# Mutating a minibinder against a bacterial DUF6841 protein

The surface this binder covers on its target, a bacterial DUF6841 domain-containing protein, has two parts: a largely hydrophobic stretch near the N-terminus, and a more polar face of helices, loops and strands. Every structure and outcome here is computed from predicted interfaces, and none is measured.

Target: MDMKKLCIRPVAAGIAALGGRQPRGLTLPRLMYTALLLLAGIWSQGCSVVHVHVSPGPAAVSEVRQVMHRYLAAFNIDDFETIGASWHAPGWLSTSESRHLLNNREEVKGLYRALLGKIRAEDYDHSELLSEDIKFVNDGCVIYRITFTRWKKDGTFMPPRVRGSVCTLLKVDGQWGLSNVALEAGTGG

Starting design: MTREELLRYVLKIAEMFLKAQESYIKRHPDGEYDSEDFRKEMRKLHKQFEELSQSVSPKEDPEAQDILQEVFNAAARLFRELVRERRR

The predicted pose of the binder on its target:
């Protein structure tokens, strides 16, 4: 039995009951119940497997993870402003077929708008993060590899089931940001 | 961050998502999944979350920021599952 699937289903059913068949408005018991479900989700740690190599400390890991998770969340919801803010331009995005120099934030936003437009035309709905591999090259440079599944609106996956990206994050003026994203083979469609 | 502070932020995040879920359900009484409207609602939630999280400085408490992002992401997963399971 898949623990992630089990945890998600009961929680989703509980929220549906609150939203669809419960008295209107927010009540203290509903709020407490929802908060307990959120804490249970964190406790399960059930969304991705994380590996960290050569770390200057837990604070640095958390800084880098926060930036990457914010970027990934923004990607799932077409938040192009947040995507652009997550990059340190100039930088690069590459696929097996193309290489894109991104000179500034507006070019970052434009490229992601085009990318998301293309895959949503193929019924893309969202990405589910599967694993993270975080390697500190030095105090200001991280190689961050992720794997993820792209899901369609109908609940089926967009082949291949496991996709990957290799990202470089740089610390510039005290702030981490993306400088390079390389899409592994099979992410084009 | 203290346990009390964690609970306060989690309760606020829960409140934000409950309001968003009620708003979305009201707009979609037939249960049809409107993925664009869902993403629009999520962008509003993300902005609210960013405003909430500013009271916990990333440079002063990055581990707390990481935890809050995890809570937000968990809530987002639950919201997505709710709206998708309402499909017939």
């Amino acid at each position: 039995m898949d623990m992630k699937k089990l945890c998600i289903r009961p929680v989703a059913a509980g929220i549906a009951a609150l939203g669809g068949r419960q008295p209107r408005g927010l009540t203290l018991p509903r709020l407490m119940y929802t908060a307990l479900l959120l804490l249970a989700g964190i406790w399960s740690q059930g969304c991705s497997v994380v590996h960290v190599h050569v770390s200057p400390g837990p604070a640095a890991v958390s800084e880098v993870r926060q930036v990457m998770h914010r970027y990934l969340a923004a990607f799932n919801i077409d938040d192009f402003e947040t995507i652009g803010a997550s990059w340190h331009a100039p930088g690069w995005l590459s696929t097996s077929e193309s290489r894109h120099l991104l000179n500034n934030r507006e070019e970052v936003k434009g490229l992601y708008r085009a990318l998301l437009g293309k895959i949503r035309a193929e019924d893309y709905d969202h990405s589910e993060l599967l694993s993270e591999d975080i390697k500190f090259v030095n105090d200001g440079c991280v190689i961050y590899r992720i794997t993820f599944t792209r899901w369609k609106k109908d609940g089926t996956f967009m082949p291949p089931r496991v996709r990957g990206s290799v990202c470089t994050l740089l610390k510039v003026d005290g702030q981490w940001g993306l400088s390079n994203v390389a899409l592994e083979a099979g992410t084009g469609g | 961050m203290t346990r009390e502070e964690l609970l306060r932020y989690v309760l606020k995040i829960a409140e934000m998502f409950l309001k968003a879920q009620e708003s979305y359900i009201k707009r979609h009484p037939d249960g049809e999944y409107d993925s664009e409207d869902f993403r629009k609602e999520m962008r509003k939630l993300h902005k609210q979350f960013e405003e909430l999280s500013q009271s916990v400085s990333p440079k002063e408490d990055p581990e707390a920021q990481d935890i809050l992002q995890e809570v937000f992401n968990a809530a987002a997963r639950l919201f997505r599952e709710l709206v998708r399971e309402r499909r017939r």

The 88-residue binder has three helices. Helix 1 lies on the hydrophobic stretch, helix 2 meets the polar face around target Ile77, and helix 3 touches both. Each mutant is made from the best design so far, initially the starting design, and compared with it. Residues belong to the binder unless marked as the target's.

## Glu22 to Leu, His46 to Lys, Asn73 to Thr, Ala74 to Tyr

In the presence of these mutations, predicted binding is greatly diminished. Glu22 in helix 1 originally pairs with target Arg30, which leucine cannot do. His46 in helix 2 rests on target Ile77 and Thr82 and hydrogen bonds to target Asp79, while Asn73 and Ala74 in helix 3 only graze the surface. The mutant cannot be placed reliably, so its contacts are unknown.

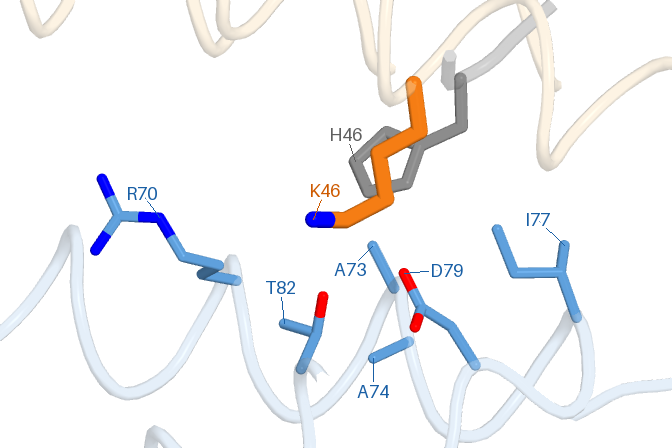
His46 to Lys near target Ile77, Asp79 and Thr82, with the old side chain gray, the new one orange and target residues blue. Here and below, any dashes link polar atoms that lie close in one sampled model; the description keeps to bonds found in a majority of the models.

## Leu7 to Phe, Ala14 to Met, Glu50 to Lys

Scoring of this mutant places its predicted binding far below the best design so far. In helix 1, Phe7 scarcely reaches the target, and the longer Met14 trades alanine's packing on target Thr34 and Ala35 for target Leu38. In helix 2, Lys50 gives up the salt bridge to target Arg70 and finds no replacement as the binder shifts.

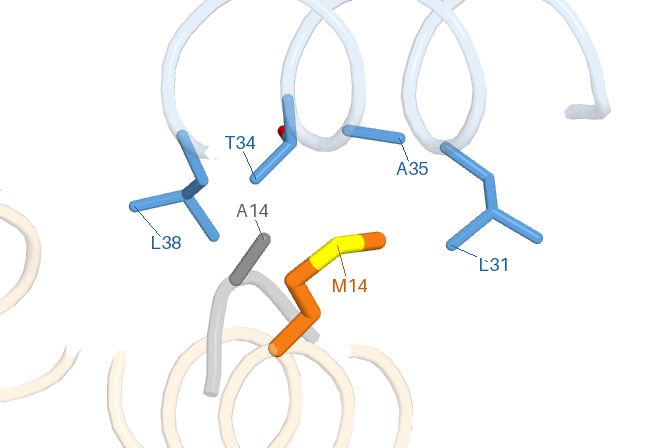
Ala14 to Met near target Thr34, Ala35 and Leu38.

## Leu11 to Trp, Glu15 to Gln, Asp66 to Lys

As a result of these mutations, much predicted affinity is lost. The binder shifts: bulky Trp11 sits on target Thr34 instead of target Leu31, Met32 and Ala35, and Gln15 leaves target Leu26. In helix 3, Lys66 loses aspartate's salt bridge to target Arg65, plausibly because the charges now repel.

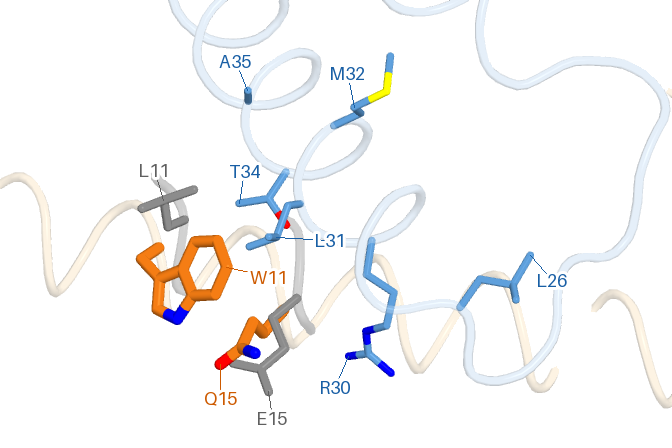
Leu11 to Trp and Glu15 to Gln near target Leu26, Leu31, Met32 and Thr34.

## Leu11 to Lys, His46 to Tyr, Leu82 to Arg

With these mutations present, modelled binding is diminished. Both leucines lie on hydrophobic residues, Leu82 on target Ile15 and Ala16, and neither charged replacement keeps a stable contact in the shifted pose. Tyr46 packs on target Ala73 and Ile77 but lacks the bond to target Asp79. Its own effect cannot be separated from the others.

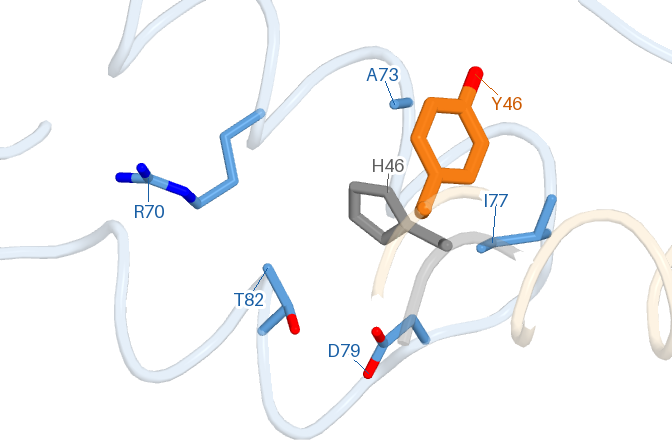
His46 to Tyr near target Ala73, Ile77 and Asp79.

## Ile13 to Leu, Glu63 to Asp, Arg80 to Gly, Arg87 to Tyr

This mutant's predicted binding falls far below the best design so far. Ile13 and Glu63 are marginal contacts, but Arg80 in helix 3 lies against target His126, and Arg87 in the tail bonds to the backbone of target Lys153. The binder moves, and none of the replacements holds a contact. Glycine may also loosen the helix.

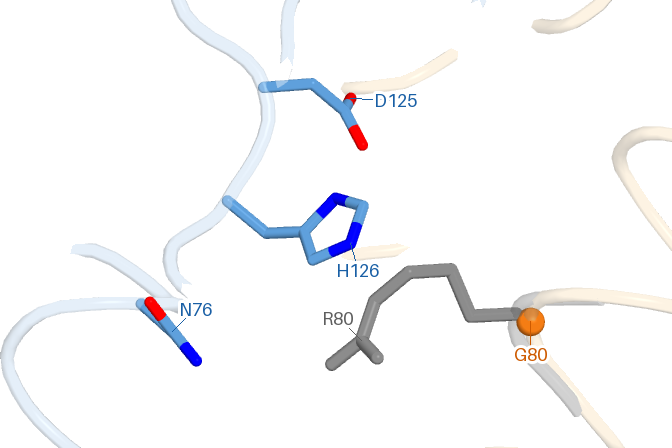
Arg80 to Gly near target Asp125 and His126.

## Leu11 to Lys, His46 to Arg, Asp66 to Glu

As a result of this combination, predicted affinity drops. Lys11 again loses leucine's packing, and the pose changes. Arg46 forms a salt bridge with target Asp79, but also brings positive charge close to target Arg70. Glu66 hydrogen bonds to target Ser62 and misses target Arg65, so preserving a charge need not preserve its pairing.

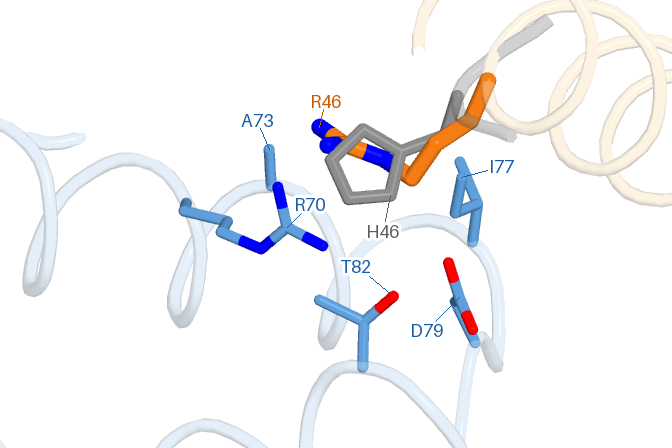
His46 to Arg near target Arg70 and Asp79.

## Ala14 to Asn, Pro62 to Gln, Leu78 to Gln, Leu82 to Glu

In the presence of these polar replacements, computed binding is weaker. Asn14, Gln78 and Glu82 all lose hydrophobic packing as the binder shifts, including that of Leu78 on target Val11 and Ile15. At the start of helix 3, Gln62 swaps proline's contacts with target Ala59 and Glu63 for a hydrogen bond to target Gln66.

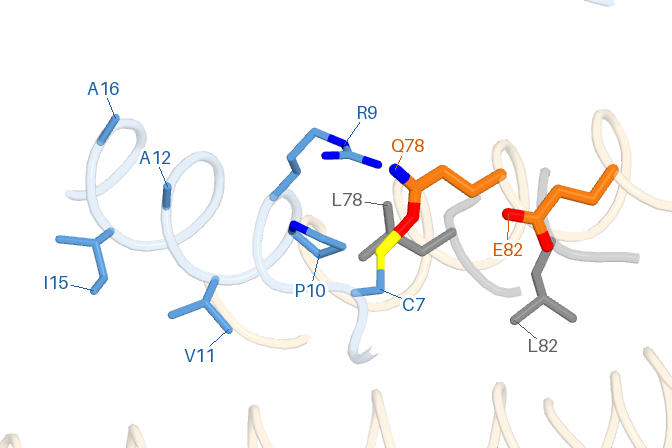
Leu78 to Gln and Leu82 to Glu near target Val11, Ile15 and Ala16.

## Glu63 to Asp, Ile67 to Phe, Glu85 to Gln

Scoring of these mutations places predicted binding about level with the best design so far, and they are not kept. All three helix 3 residues only brush the target beforehand and make no lasting contact afterward, so there is probably little to lose. Elsewhere, His46 trades target Asp79 and Thr82 for target Ala73.

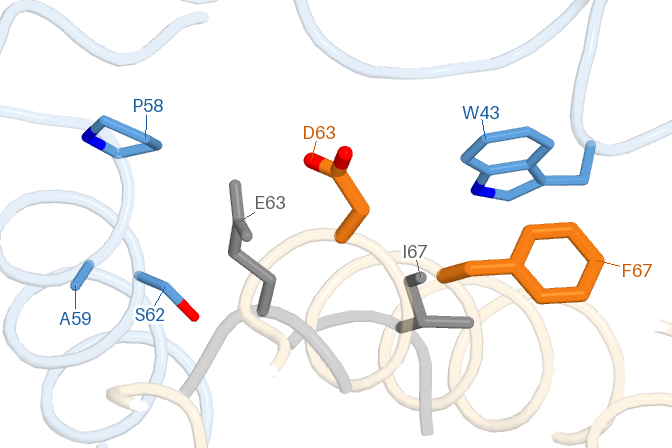
Ile67 to Phe and Glu63 to Asp near target Trp43, Pro58, Ala59 and Ser62.

## Arg39 to Glu, Pro58 to Gln, Val71 to Gln, Ala75 to Val

As a result of these changes, predicted affinity falls sharply. No dependable pose emerges, so explanations rest on the old contacts. Arg39 in helix 2 packs on target Ile77 and Arg120 and pairs with target Asp78, which glutamate would be expected to repel. Val71 and Ala75 in helix 3 both touch target Leu38, while Pro58, in a loop, has no regular partner.

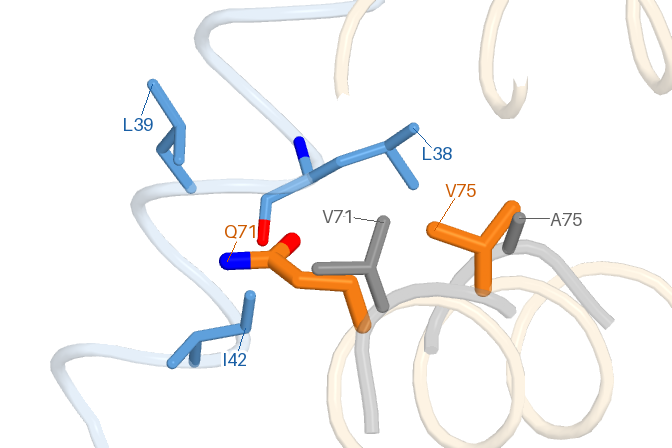
Val71 to Gln and Ala75 to Val near target Leu38 and Ile42, with the mutant laid onto the earlier pose.

## Val10 to Leu, Glu15 to Phe, Arg39 to Glu, Pro62 to Ser

With these mutations, binding appears greatly diminished in the prediction, and the pose is again uncertain. Val10 originally touches target Ala35 and Leu39, and Glu15 touches target Leu26; both become larger, while Pro62 loses its ring. The recurring charge reversal at position 39 is a suspect, though it is not isolated.

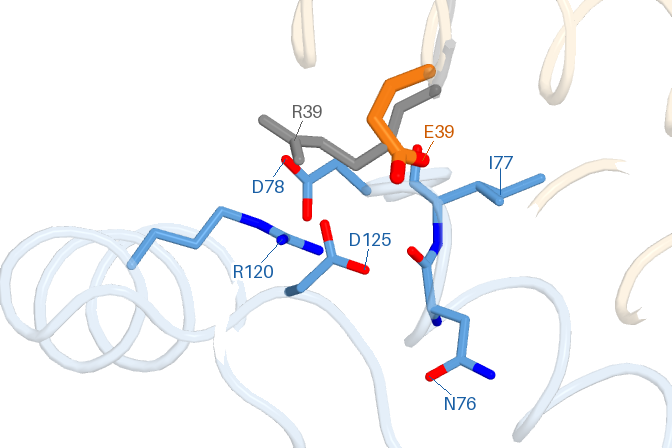
Arg39 to Glu near target Ile77, Asp78 and Arg120, with the mutant laid onto the earlier pose.

## Leu11 to Met, Tyr33 to Arg, Pro62 to Ile

Predicted binding for this mutant lands far below the best design so far. Met11 retains target Leu31 and Met32, and Ile62 moves onto target Pro58. Tyr33, in the loop before helix 2, packs against and hydrogen bonds to target Asp125. Arginine makes no steady contact there despite its complementary charge, suggesting that tyrosine's shape matters.

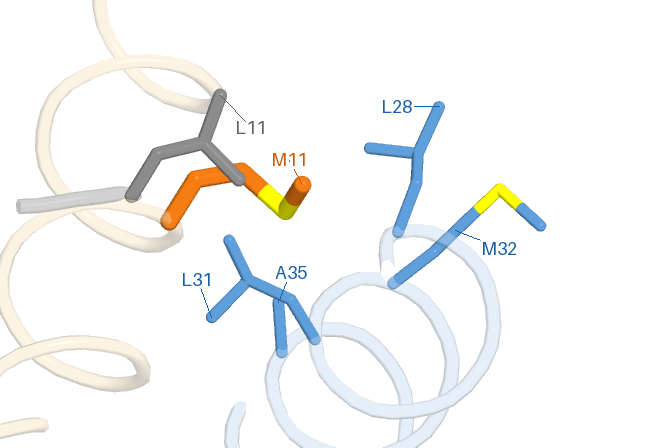
Leu11 to Met near target Leu31, Met32 and Ala35.

## Glu63 to His, Gln69 to Lys, Glu70 to Pro

As a result of these helix 3 mutations, much modelled affinity is lost, and no trustworthy pose remains. Position 63 is peripheral, but Gln69 lies on target His69 and Arg70, where lysine could meet repulsion. Pro70 cannot make glutamate's salt bridge to target Arg65 and probably distorts the helix.

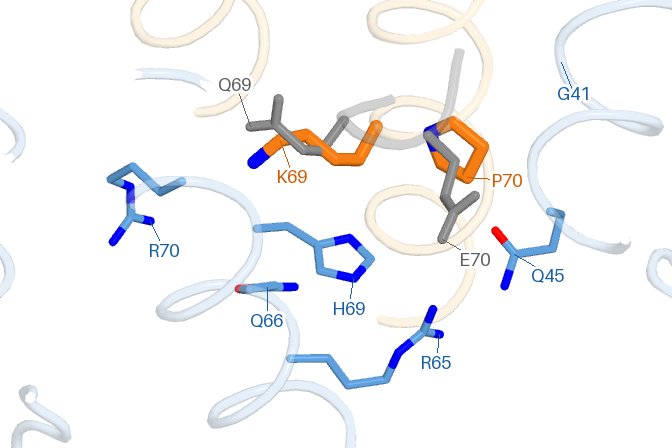
Gln69 to Lys and Glu70 to Pro near target Arg65, His69 and Arg70.

## Gln69 to Ile, Glu70 to Asp, Leu78 to Arg

In the presence of these mutations, predicted binding is enhanced, and all three are carried forward in a new best design so far. Ile69 keeps target His69 and exchanges target Arg70 for target Gln66, offering a compact nonpolar surface. Asp70 preserves the salt bridge to target Arg65 and adds packing on target Ile8 and Ile42. Arg78 leaves target Val11 and Ile15 for target Leu38. Meanwhile, His46 settles against target Arg70 and Ala73, releasing target Asp79 and Thr82. No one mutation can be given the credit.

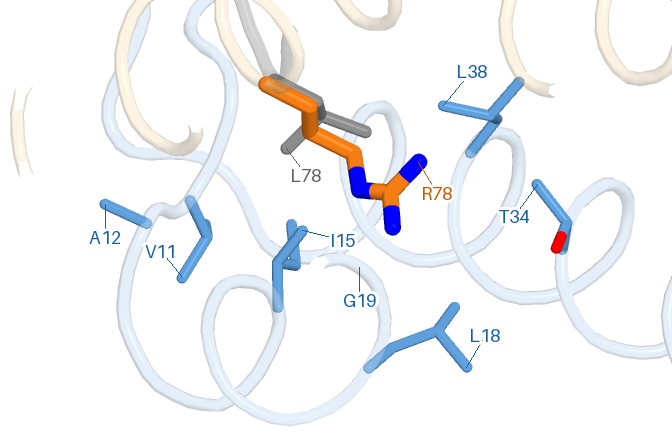
Leu78 to Arg near target Val11, Ile15 and Leu38.

## Arg39 to Glu, Ala75 to Leu, Arg80 to Tyr, Arg84 to Phe

Scoring of this mutant puts predicted binding far below the best design so far, with no reliable placement. In the parent, Arg80 and Arg84 both pair with target Asp125, and Arg39 with target Asp78. None of their replacements can make those salt bridges. Leu75 also adds bulk beside target Leu38.

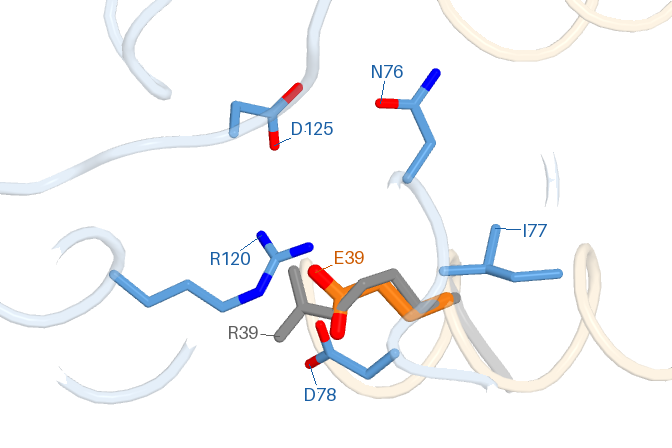
Arg39 to Glu near target Asp78 and Arg120, with the mutant laid onto the earlier pose.

## Ala14 to Glu, His46 to Phe, Glu50 to Lys, Gln65 to Asn

As a result of these mutations, predicted affinity is gained, and all four are kept. Phe46 retains histidine's packing on target Arg70, Ala73 and Ile77 and extends it to target Ala74, Asp79 and Thr82, a patch that seems to suit a nonpolar ring. Lys50 leaves target Arg70 to pair with target Asp79 and hydrogen bond to target Thr82. The same lysine found no partner earlier, so its role appears to depend on context. In helix 3, Asn65 replaces packing on target Gln66 with hydrogen bonds to target Ser62 and Gln66. Glu14 loses alanine's contacts, and helix 1 disengages as the binder shifts.

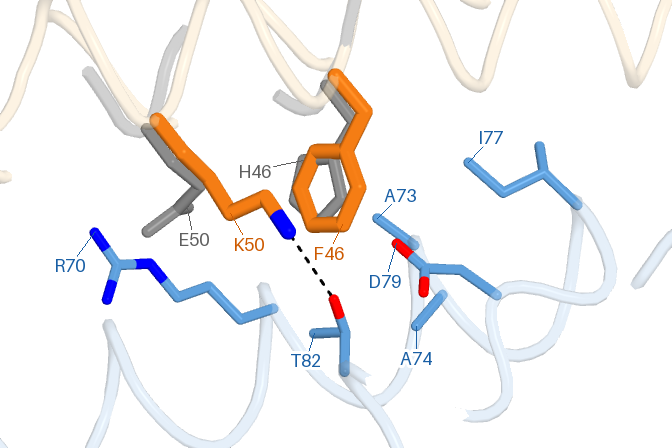
His46 to Phe and Glu50 to Lys near target Arg70, Ala73, Ile77, Asp79 and Thr82.

## What this target wants from a binder

The best design overall combines Ala14 to Glu, His46 to Phe, Glu50 to Lys, Gln65 to Asn, Gln69 to Ile, Glu70 to Asp and Leu78 to Arg. Its interface is confidently modelled, and its predicted binding is far better than at the start.

Final design: MTREELLRYVLKIEEMFLKAQESYIKRHPDGEYDSEDFRKEMRKLFKQFKELSQSVSPKEDPEANDILIDVFNAAARRFRELVRERRR

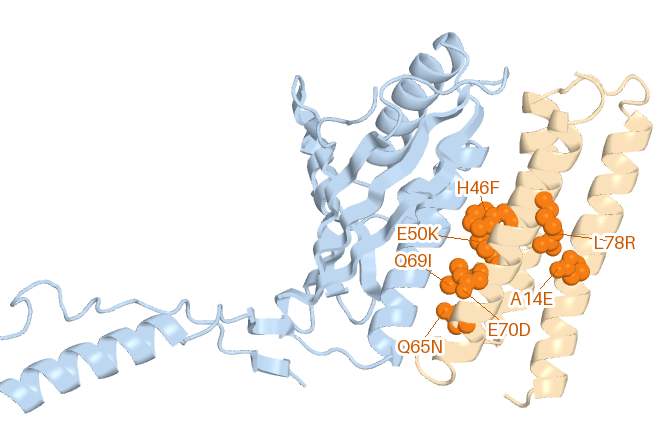
The final complex, target pale blue and binder pale orange, with side chains that differ from the start as orange spheres.

Because mutations came in groups, individual preferences are inferences. The predictions favor helices 2 and 3 seated on the polar face; the early contacts with the hydrophobic stretch are absent from the final interface. Along helix 2, they favor Phe46, Met42 and Arg43 around target Ile77, with positive side chains at 39 and 50 for target Asp78 and Asp79.

Along helix 3, they favor a small hydrogen-bonding residue at 65, aspartates at 66 and 70 for target Arg65, and a nonpolar side chain at 69 against target Gln66 and His69. Tyr33, Arg80 and Arg84 together surround target Asp125.

The predictions argue against reversing the charge at 39 or 66, placing positive charge at 46 or 69 near target Arg70, removing the partners of target Asp125, and putting proline or glycine within helix 3.